Q: The target is an HPt domain-containing protein from Terrabacter.

Target sequence: MASDGVVGPVCPGLTVDELDPSALTRLASELESDDLARSIAQTYLRMLDTRLTRAASALERRDEVDAMDVLLSLRVSSATVGLVRLESAVLCVIDAVRRGEPDLARERGDSMLGLAPAARHALRSQLERAAPAAFA

Starting nanobody, numbered sequentially along the chain: QVQLQESGGGLVQAGGSLRLSCAASAAGLIIKFMGWYRQAPGKERAAAAAALQGIGAFAADSVKGRFTISRDNAKNTVYLQMNSLKPEDTAVYYCAALVLGSSGKRYWGQGTQVTVSS

This is the structural model for those sequences.
């Protein structure tokens, strides 16, 4: 059971920009393809709400296996597209699950869901500002 | 670090199928991407298909509908199912992986030859 202390180092709890603007350019360079990087980011956006809802549902049901599966997937995919604030929130949920604190995990999951509109807006706005060649 | 082992290449007649496998050993690392690149004689290497952790599978336009990439996360293994093969698909196929946080370093397999005869 957590004490009245500060959240541990694994859960950053910091003010973080919504988006790392270099992340998609870096991905395009790594894949040697601007088109693939754009497609990946667009696919992430289409799936985000469903993935967040699945995570919250699993936490509500205390299904730790399903929750960790989708949370680890969200952590990696969010980092890949540069949604650094959402990634941090996902890490905080993972921390609570790993500590065996299901009420805290559910509460952090709800906070994570609340970040979705700003995350979508930031990533969509970056995709709209950039032409495919600008990712090279 | 990360080691990749490809298998499944060989000689096949046009219209045939092959399945490539690539197993990764990456203890303690998160592989965000596994995929296949190919290099035909006299051409530059090009991405053929990619599987990104938590996002999905993607194929280049030249092979879309014929090649399907899939990933078994428990085994850190990616598969490339190649159907309706054409002589133009003749190439060395390389497995590649990217690790989360690696500053863009790609890890490469040794490659496997695919030869499609008419």
């Amino acid at each position: 059971m957590a004490s009245d202390g500060v959240v541990g180092p694994v859960c950053p709890g910091l003010t973080v920009d919504e988006l790392d603007p270099s992340a998609l350019t870096r991905l395009a360079s790594e894949l040697e393809s601007d088109d693939l990087a754009r497609s990946i980011a667009q696919t992430y956006l289409r799936m985000l709400d469903t993935r967040l809802t699945r995570a919250a549902s699993a936490l509500e049901r205390r299904d730790e296996v399903d929750a960790m599966d989708v949370l680890l997937s969200l952590r990696v995919s969010s980092a890949t597209v540069g949604l650094v604030r959402l990634e941090s929130a996902v890490l905080c949920v993972i921390d609570a699950v790993r500590r065996g604190e299901p009420d805290l995990a559910r509460e952090r999951g709800d906070s994570m869901l609340g970040l979705a509109p700003a995350a979508r807006h930031a990533l969509r706005s970056q995709l709209e500002r950039a032409a495919p060649a600008a990712f090279a | 670090q990360v080691q990749l082992q490809e298998s499944g290449g060989g000689l096949v007649q046009a219209g045939g199928s092959l399945r490539l496998s690539c197993a990764a050993s990456a203890a303690g690392l998160i592989i965000k991407f596994m995929g296949w690149y190919r290099q035909a004689p006299g051409k530059e290497r090009a991405a053929a298909a990619a599987a990104l952790q938590g996002i999905g599978a993607f194929a280049a336009d030249s092979v879309k509908g014929r090649f399907t990439i899939s990933r078994d996360n428990a085994k850190n293994t990616v598969y490339l199912q190649m159907n309706s093969l054409k002589p133009e698909d003749t190439a060395v196929y390389y497995c590649a992986a990217l690790v989360l946080g690696s500053s863009g370093k790609r890890y490469w397999g040794q490659g496997t030859q695919v030869t499609v005869s008419s």

Every structure and binding outcome here is a computed prediction, with no measurement behind it.

What do S103I and G104L do in the nanobody's CDR3?

A: They weaken the modelled interaction. Position 103 has no lasting contact with the target as either serine or isoleucine. The binder's G104 only grazes target E30, whereas leucine lies against both R26 and E30. The added contact doesn't explain the loss, though a greasy side chain may be a poor partner for two charged residues. The starting design remains the parent, the design on which the next mutations are made.

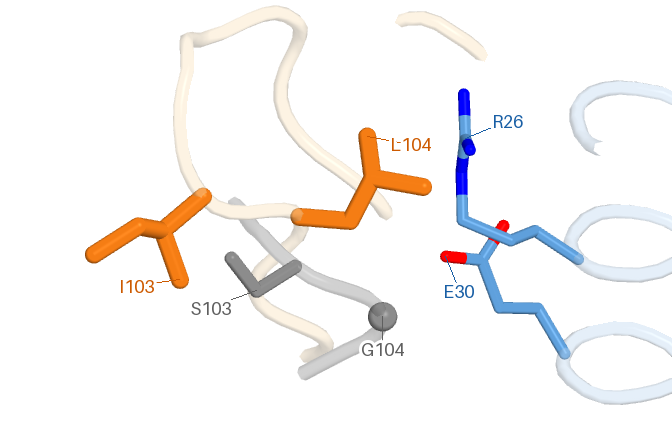
G104L and S103I near target R26 and E30, with old side chains in gray, new ones in orange and target residues in blue. Each close-up shows one of several predicted models, with close polar atoms joined by dashes; the text counts only contacts that most of the models share.

Q: What about F33L in CDR1 with K105Y in CDR3?

A: The modelled interaction gets stronger. Binder residue 33 rests against target L31 before and after, so leucine keeps that hydrophobic contact with a smaller side chain. Neither lysine nor tyrosine at 105 engages the target consistently. The contacts don't show which mutation helps, and both pass into the new parent.

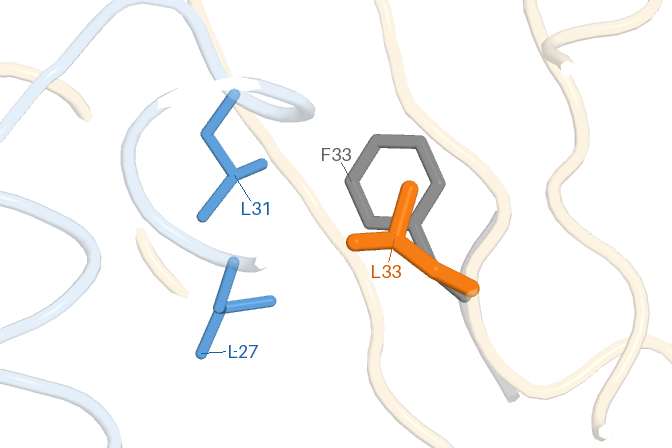
F33L beside target L27 and L31.

Q: How does Q53N in CDR2 fare with S102P in CDR3?

A: Predicted binding is essentially unchanged. The binder's Q53 leans on target V76, while the shorter asparagine hydrogen-bonds to the backbone of S73 instead. Position 102 stays out of the interface.

Elsewhere, binder K32, I55 and L100 pick up target T80, Y44 and A79, respectively. However, binder Y37 loses its close fit against target E32, and binder L52 and I55 both lose I40. These gains and losses may cancel, and the parent stays as it is.

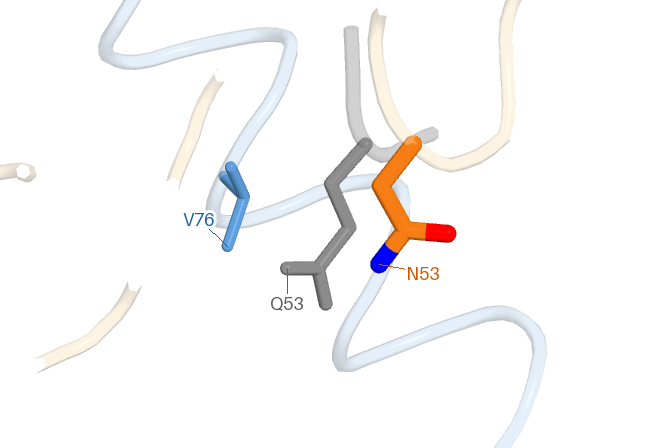
Q53N next to target V76.

Q: And Q53N paired with V99L in CDR3?

A: This round strengthens the modelled interaction. Here the binder's N53 stays against target V76, as glutamine did. Residue 99 makes no regular contact in either form, but its neighbour L100 gains target A79. A subtle shift of CDR3 could be responsible, although neither mutation appears alone to settle the credit. Both are carried forward.

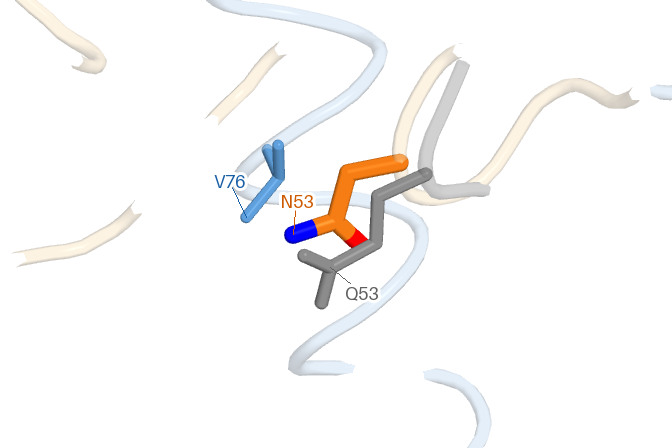
Q53N with target V76.

Q: What follows from L29N in CDR1 and R106N in CDR3?

A: A weaker modelled interaction. The binder's L29 sits against target G5 and V6, and asparagine gives up those contacts. Binder R106 forms a salt bridge with target E32, lies along E30 and hydrogen-bonds to its backbone. The short, neutral N106 merely brushes E30. Either loss could matter, and the parent keeps both residues.

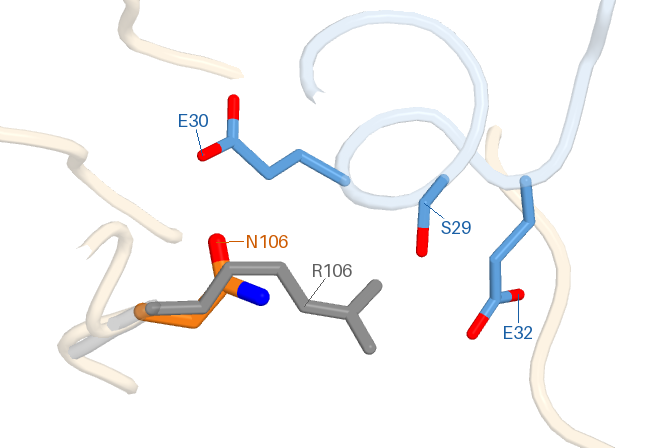
R106N near target S29, E30 and E32.

Q: What happens with I55V and F58L, both in CDR2?

A: The modelled interaction becomes much weaker. The binder's I55 nestles among target I40, T43 and S77, while valine, one carbon smaller, touches T43 and Y44. The ring of binder F58 covers target S39, I40 and T43, but leucine only skims L36 and S39. Both positions thus let go of I40.

Binder L52 gains target S77 and T80, and Y37 moves its hydrogen bond from the target backbone at E30 to L31. Binder L100 loses A79, and R106 no longer lies along E30. The smaller side chains probably fill this helical surface less well. Neither is kept.

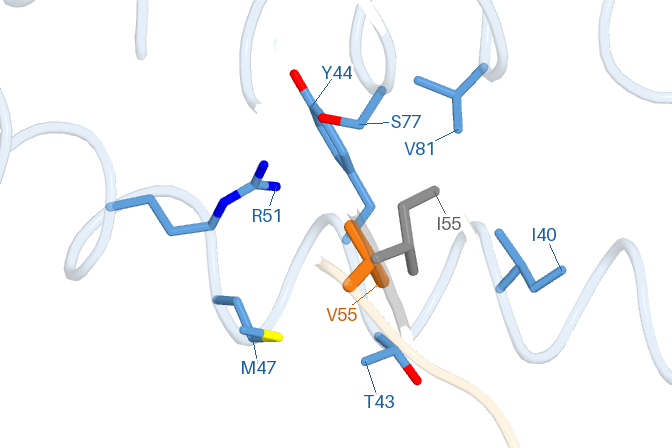
I55V among target I40, T43, Y44 and S77.

Q: What does G104Y do by itself?

A: It sharply weakens the modelled interaction and is dropped. Tyrosine has only the same glancing contact with target E30 as glycine, so the contacts offer no explanation. Glycine can adopt backbone angles that other residues find costly, and CDR3 may need that freedom here. That would also fit the result with leucine in the first round.

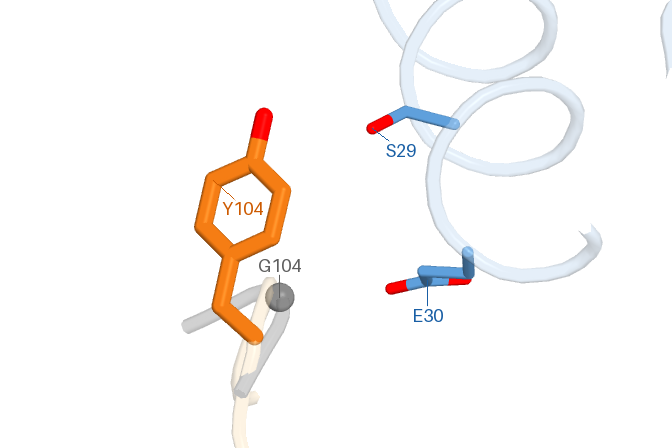
G104Y beside target S29 and E30.

Q: And R106N alone?

A: Predicted binding falls steeply. Asparagine holds no lasting contact, so the salt bridge to target E32 and the backbone hydrogen bond to E30 both vanish. Binder L100 also loses target A79. This isolates R106 as important, probably because its reach and positive charge suit the two glutamates. The contacts don't explain why the drop was milder alongside L29N. Arginine stays.

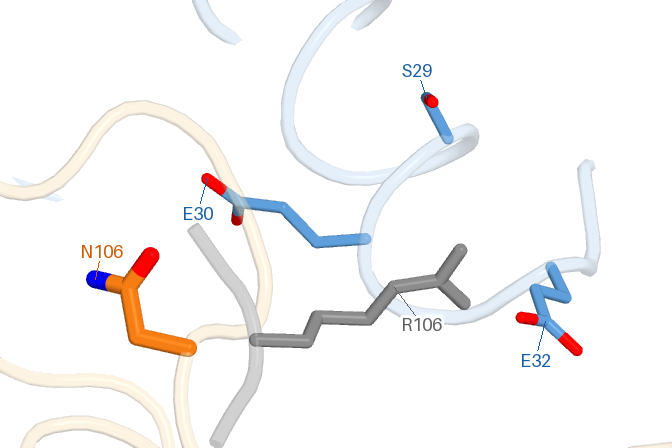
R106N with target S29, E30 and E32.

Q: What is the effect of L100S in CDR3?

A: The modelled interaction gets weaker. The binder's L100 lies across target R75, V76 and A79, and its backbone hydrogen-bonds to that of G5. Serine retains just a faint touch on V76. Binder K32 gains target T80 and L52 gains L27, without making up the difference. This patch seems to favor a sizeable nonpolar side chain, and the parent keeps leucine.

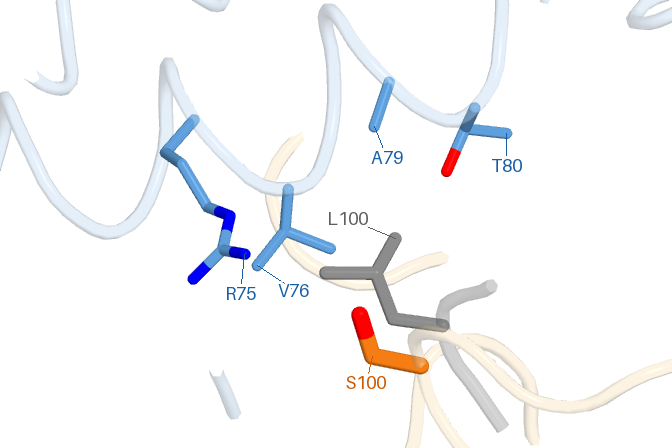
L100S facing target R75, V76, A79 and T80.

Q: How about I55N with R106E?

A: The modelled interaction is far weaker. The binder can no longer be placed reliably on the target, so there are no new contacts to interpret. Asparagine puts a polar amide where I55 met target I40, T43 and S77. Glutamate brings a negative charge to where R106 met target E30 and E32. Either could plausibly disrupt the interface, and both are discarded.

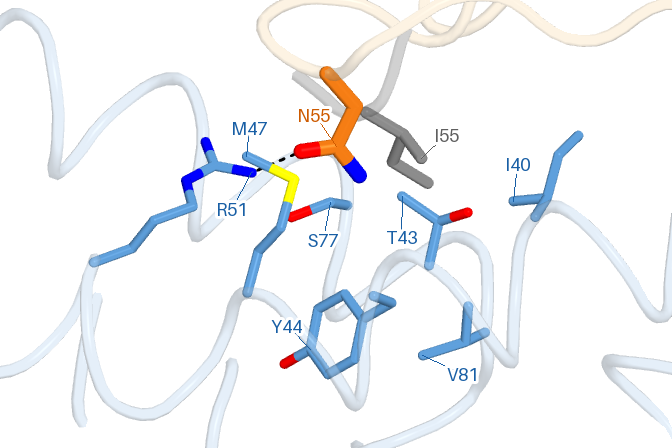
I55N amid target I40, T43, Y44 and S77.

Q: What comes of I55R with L100N?

A: Predicted binding weakens greatly here too. The position of the binder is again uncertain. The pair replaces two hydrophobic contacts, with a long charged side chain where I55 met target I40 and a polar one where L100 met V76 and A79. Burying such groups without partners is usually costly, but their effects can't be separated. The parent is unchanged.

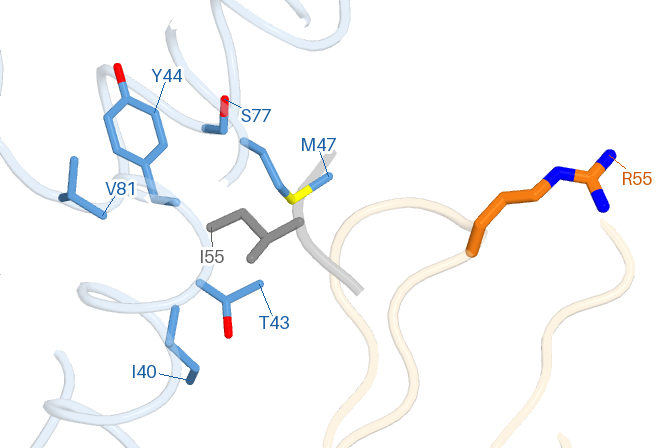
I55R, laid onto the parent's pose, near target I40, T43, Y44 and S77.

Q: What do G28V in CDR1 and A59W in CDR2 do?

A: Together they make the modelled interaction much weaker. The binder's G28 lightly touches target G5 and V6, and valine loses even that. Tryptophan at 59 has no more than alanine's marginal contact with target L36. Binder R106 also stops lying along target E30. These small changes hardly account for so large a loss, though the extra bulk might distort the loops. Neither mutation is retained.

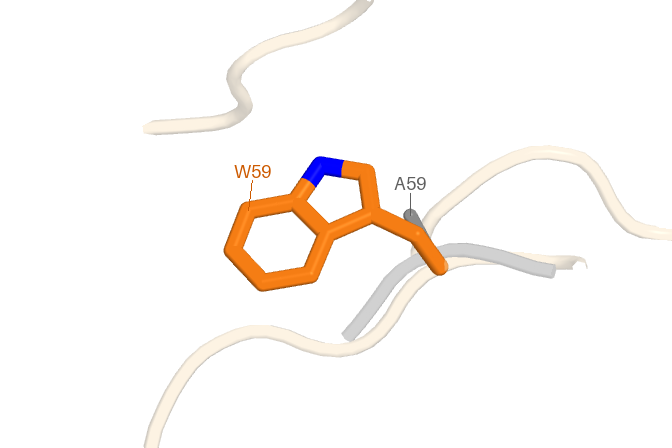
A59W, with no target residue close enough to be drawn.

Q: And A59L with G104L?

A: The result is a large drop in predicted binding. Leucine at binder position 59 loses the slight contact with target L36. L104 settles against target E30, but binder R106 loses its own snug fit there, and L100 loses A79. Leucine may be crowding the arginine or reshaping CDR3, although A59L could share the blame. The parent keeps A59 and G104.

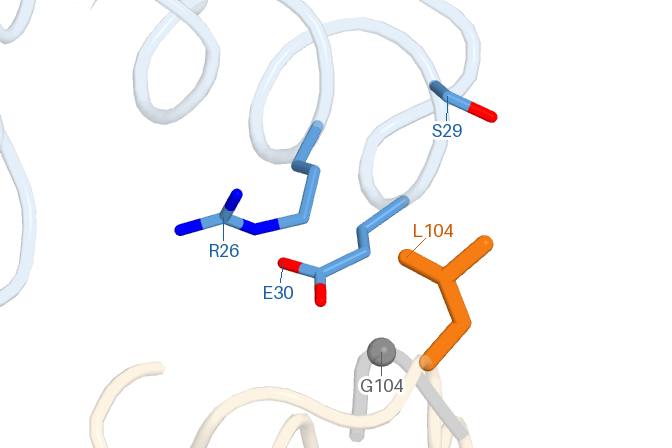
G104L near target R26, S29 and E30.

Q: What happens when I55V is combined with G101L in CDR3?

A: The modelled interaction weakens markedly. As before, the binder's V55 gives up target I40 and S77, keeps T43 and adds Y44. Position 101 trades a fleeting contact with target D4 for an equally slight one with R75. Binder L52 gains target T80, while L100 loses A79. The repeated loss of I40 casts suspicion on valine, but replacing a loop glycine may hurt too. Both are left behind.

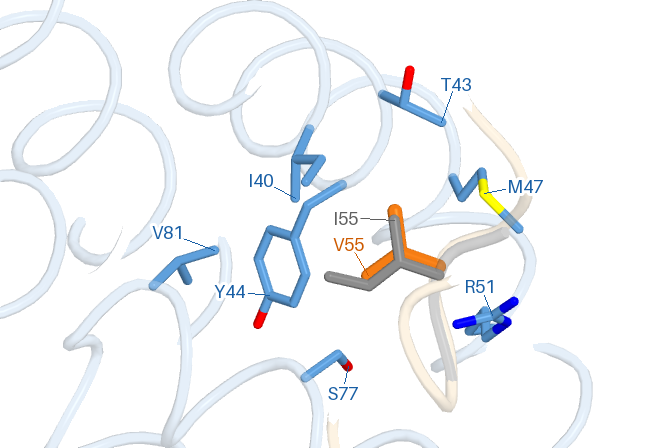
I55V surrounded by target I40, T43, Y44 and S77.

Q: What does L98V do in CDR3?

A: It makes the modelled interaction stronger. Binder residue 98 rests against target E30 as either leucine or valine. The only new feature is that binder K32 comes near target R26, a pairing of like charges that doesn't explain the gain. The shorter side chain may simply fit better beside E30. The mutation is kept.

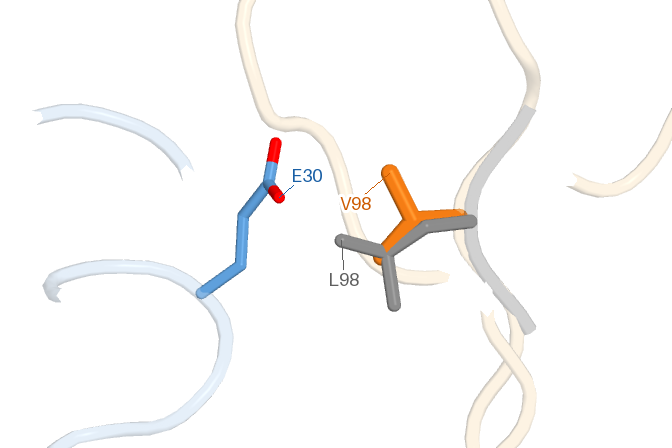
L98V against target E30.

Q: Which design comes out best overall?

A: The one carrying F33L, Q53N, L98V, V99L and K105Y. Its modelled interaction is far stronger than the starting design's, and its interface is predicted with confidence.

Final sequence: QVQLQESGGGLVQAGGSLRLSCAASAAGLIIKLMGWYRQAPGKERAAAAAALNGIGAFAADSVKGRFTISRDNAKNTVYLQMNSLKPEDTAVYYCAAVLLGSSGYRYWGQGTQVTVSS

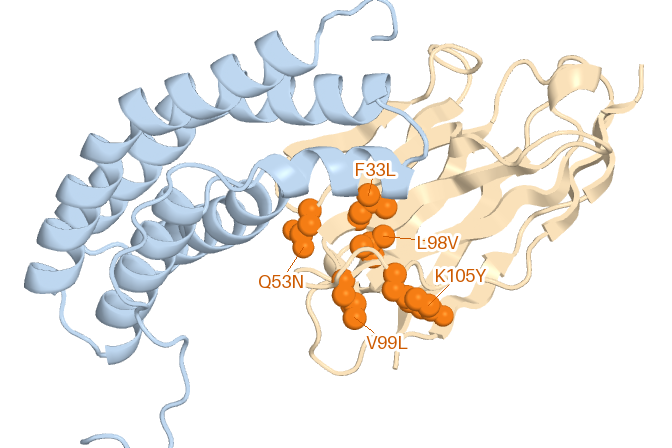
The whole final complex, with the target in pale blue, the binder in pale orange and the side chains that differ from the start as orange spheres.

Q: What does this target want from a binder?

A: The predictions favor positive charge facing target E30 and E32. Binder R106 has the clearest support, and K32 and framework R45 add salt bridges to E30 and E32, respectively.

They also favor hydrophobic cover on the helices: binder I55 and F58 around target I40 and T43, with L52 also on I40, and binder L100 against R75 and V76. Leucine suffices at binder position 33 against target L31, and valine is preferred to leucine at 98. Binder Y37 and G54 contribute hydrogen bonds, to the target's E30 backbone and to R51.

The predictions argue against removing the arginine at binder position 106, putting a small polar residue at 100, or adding bulk at 104. Smaller or polar replacements at 55, leucine at 58, and larger residues at 28, 59 and 101 also look unfavorable, though these appear only in paired mutations.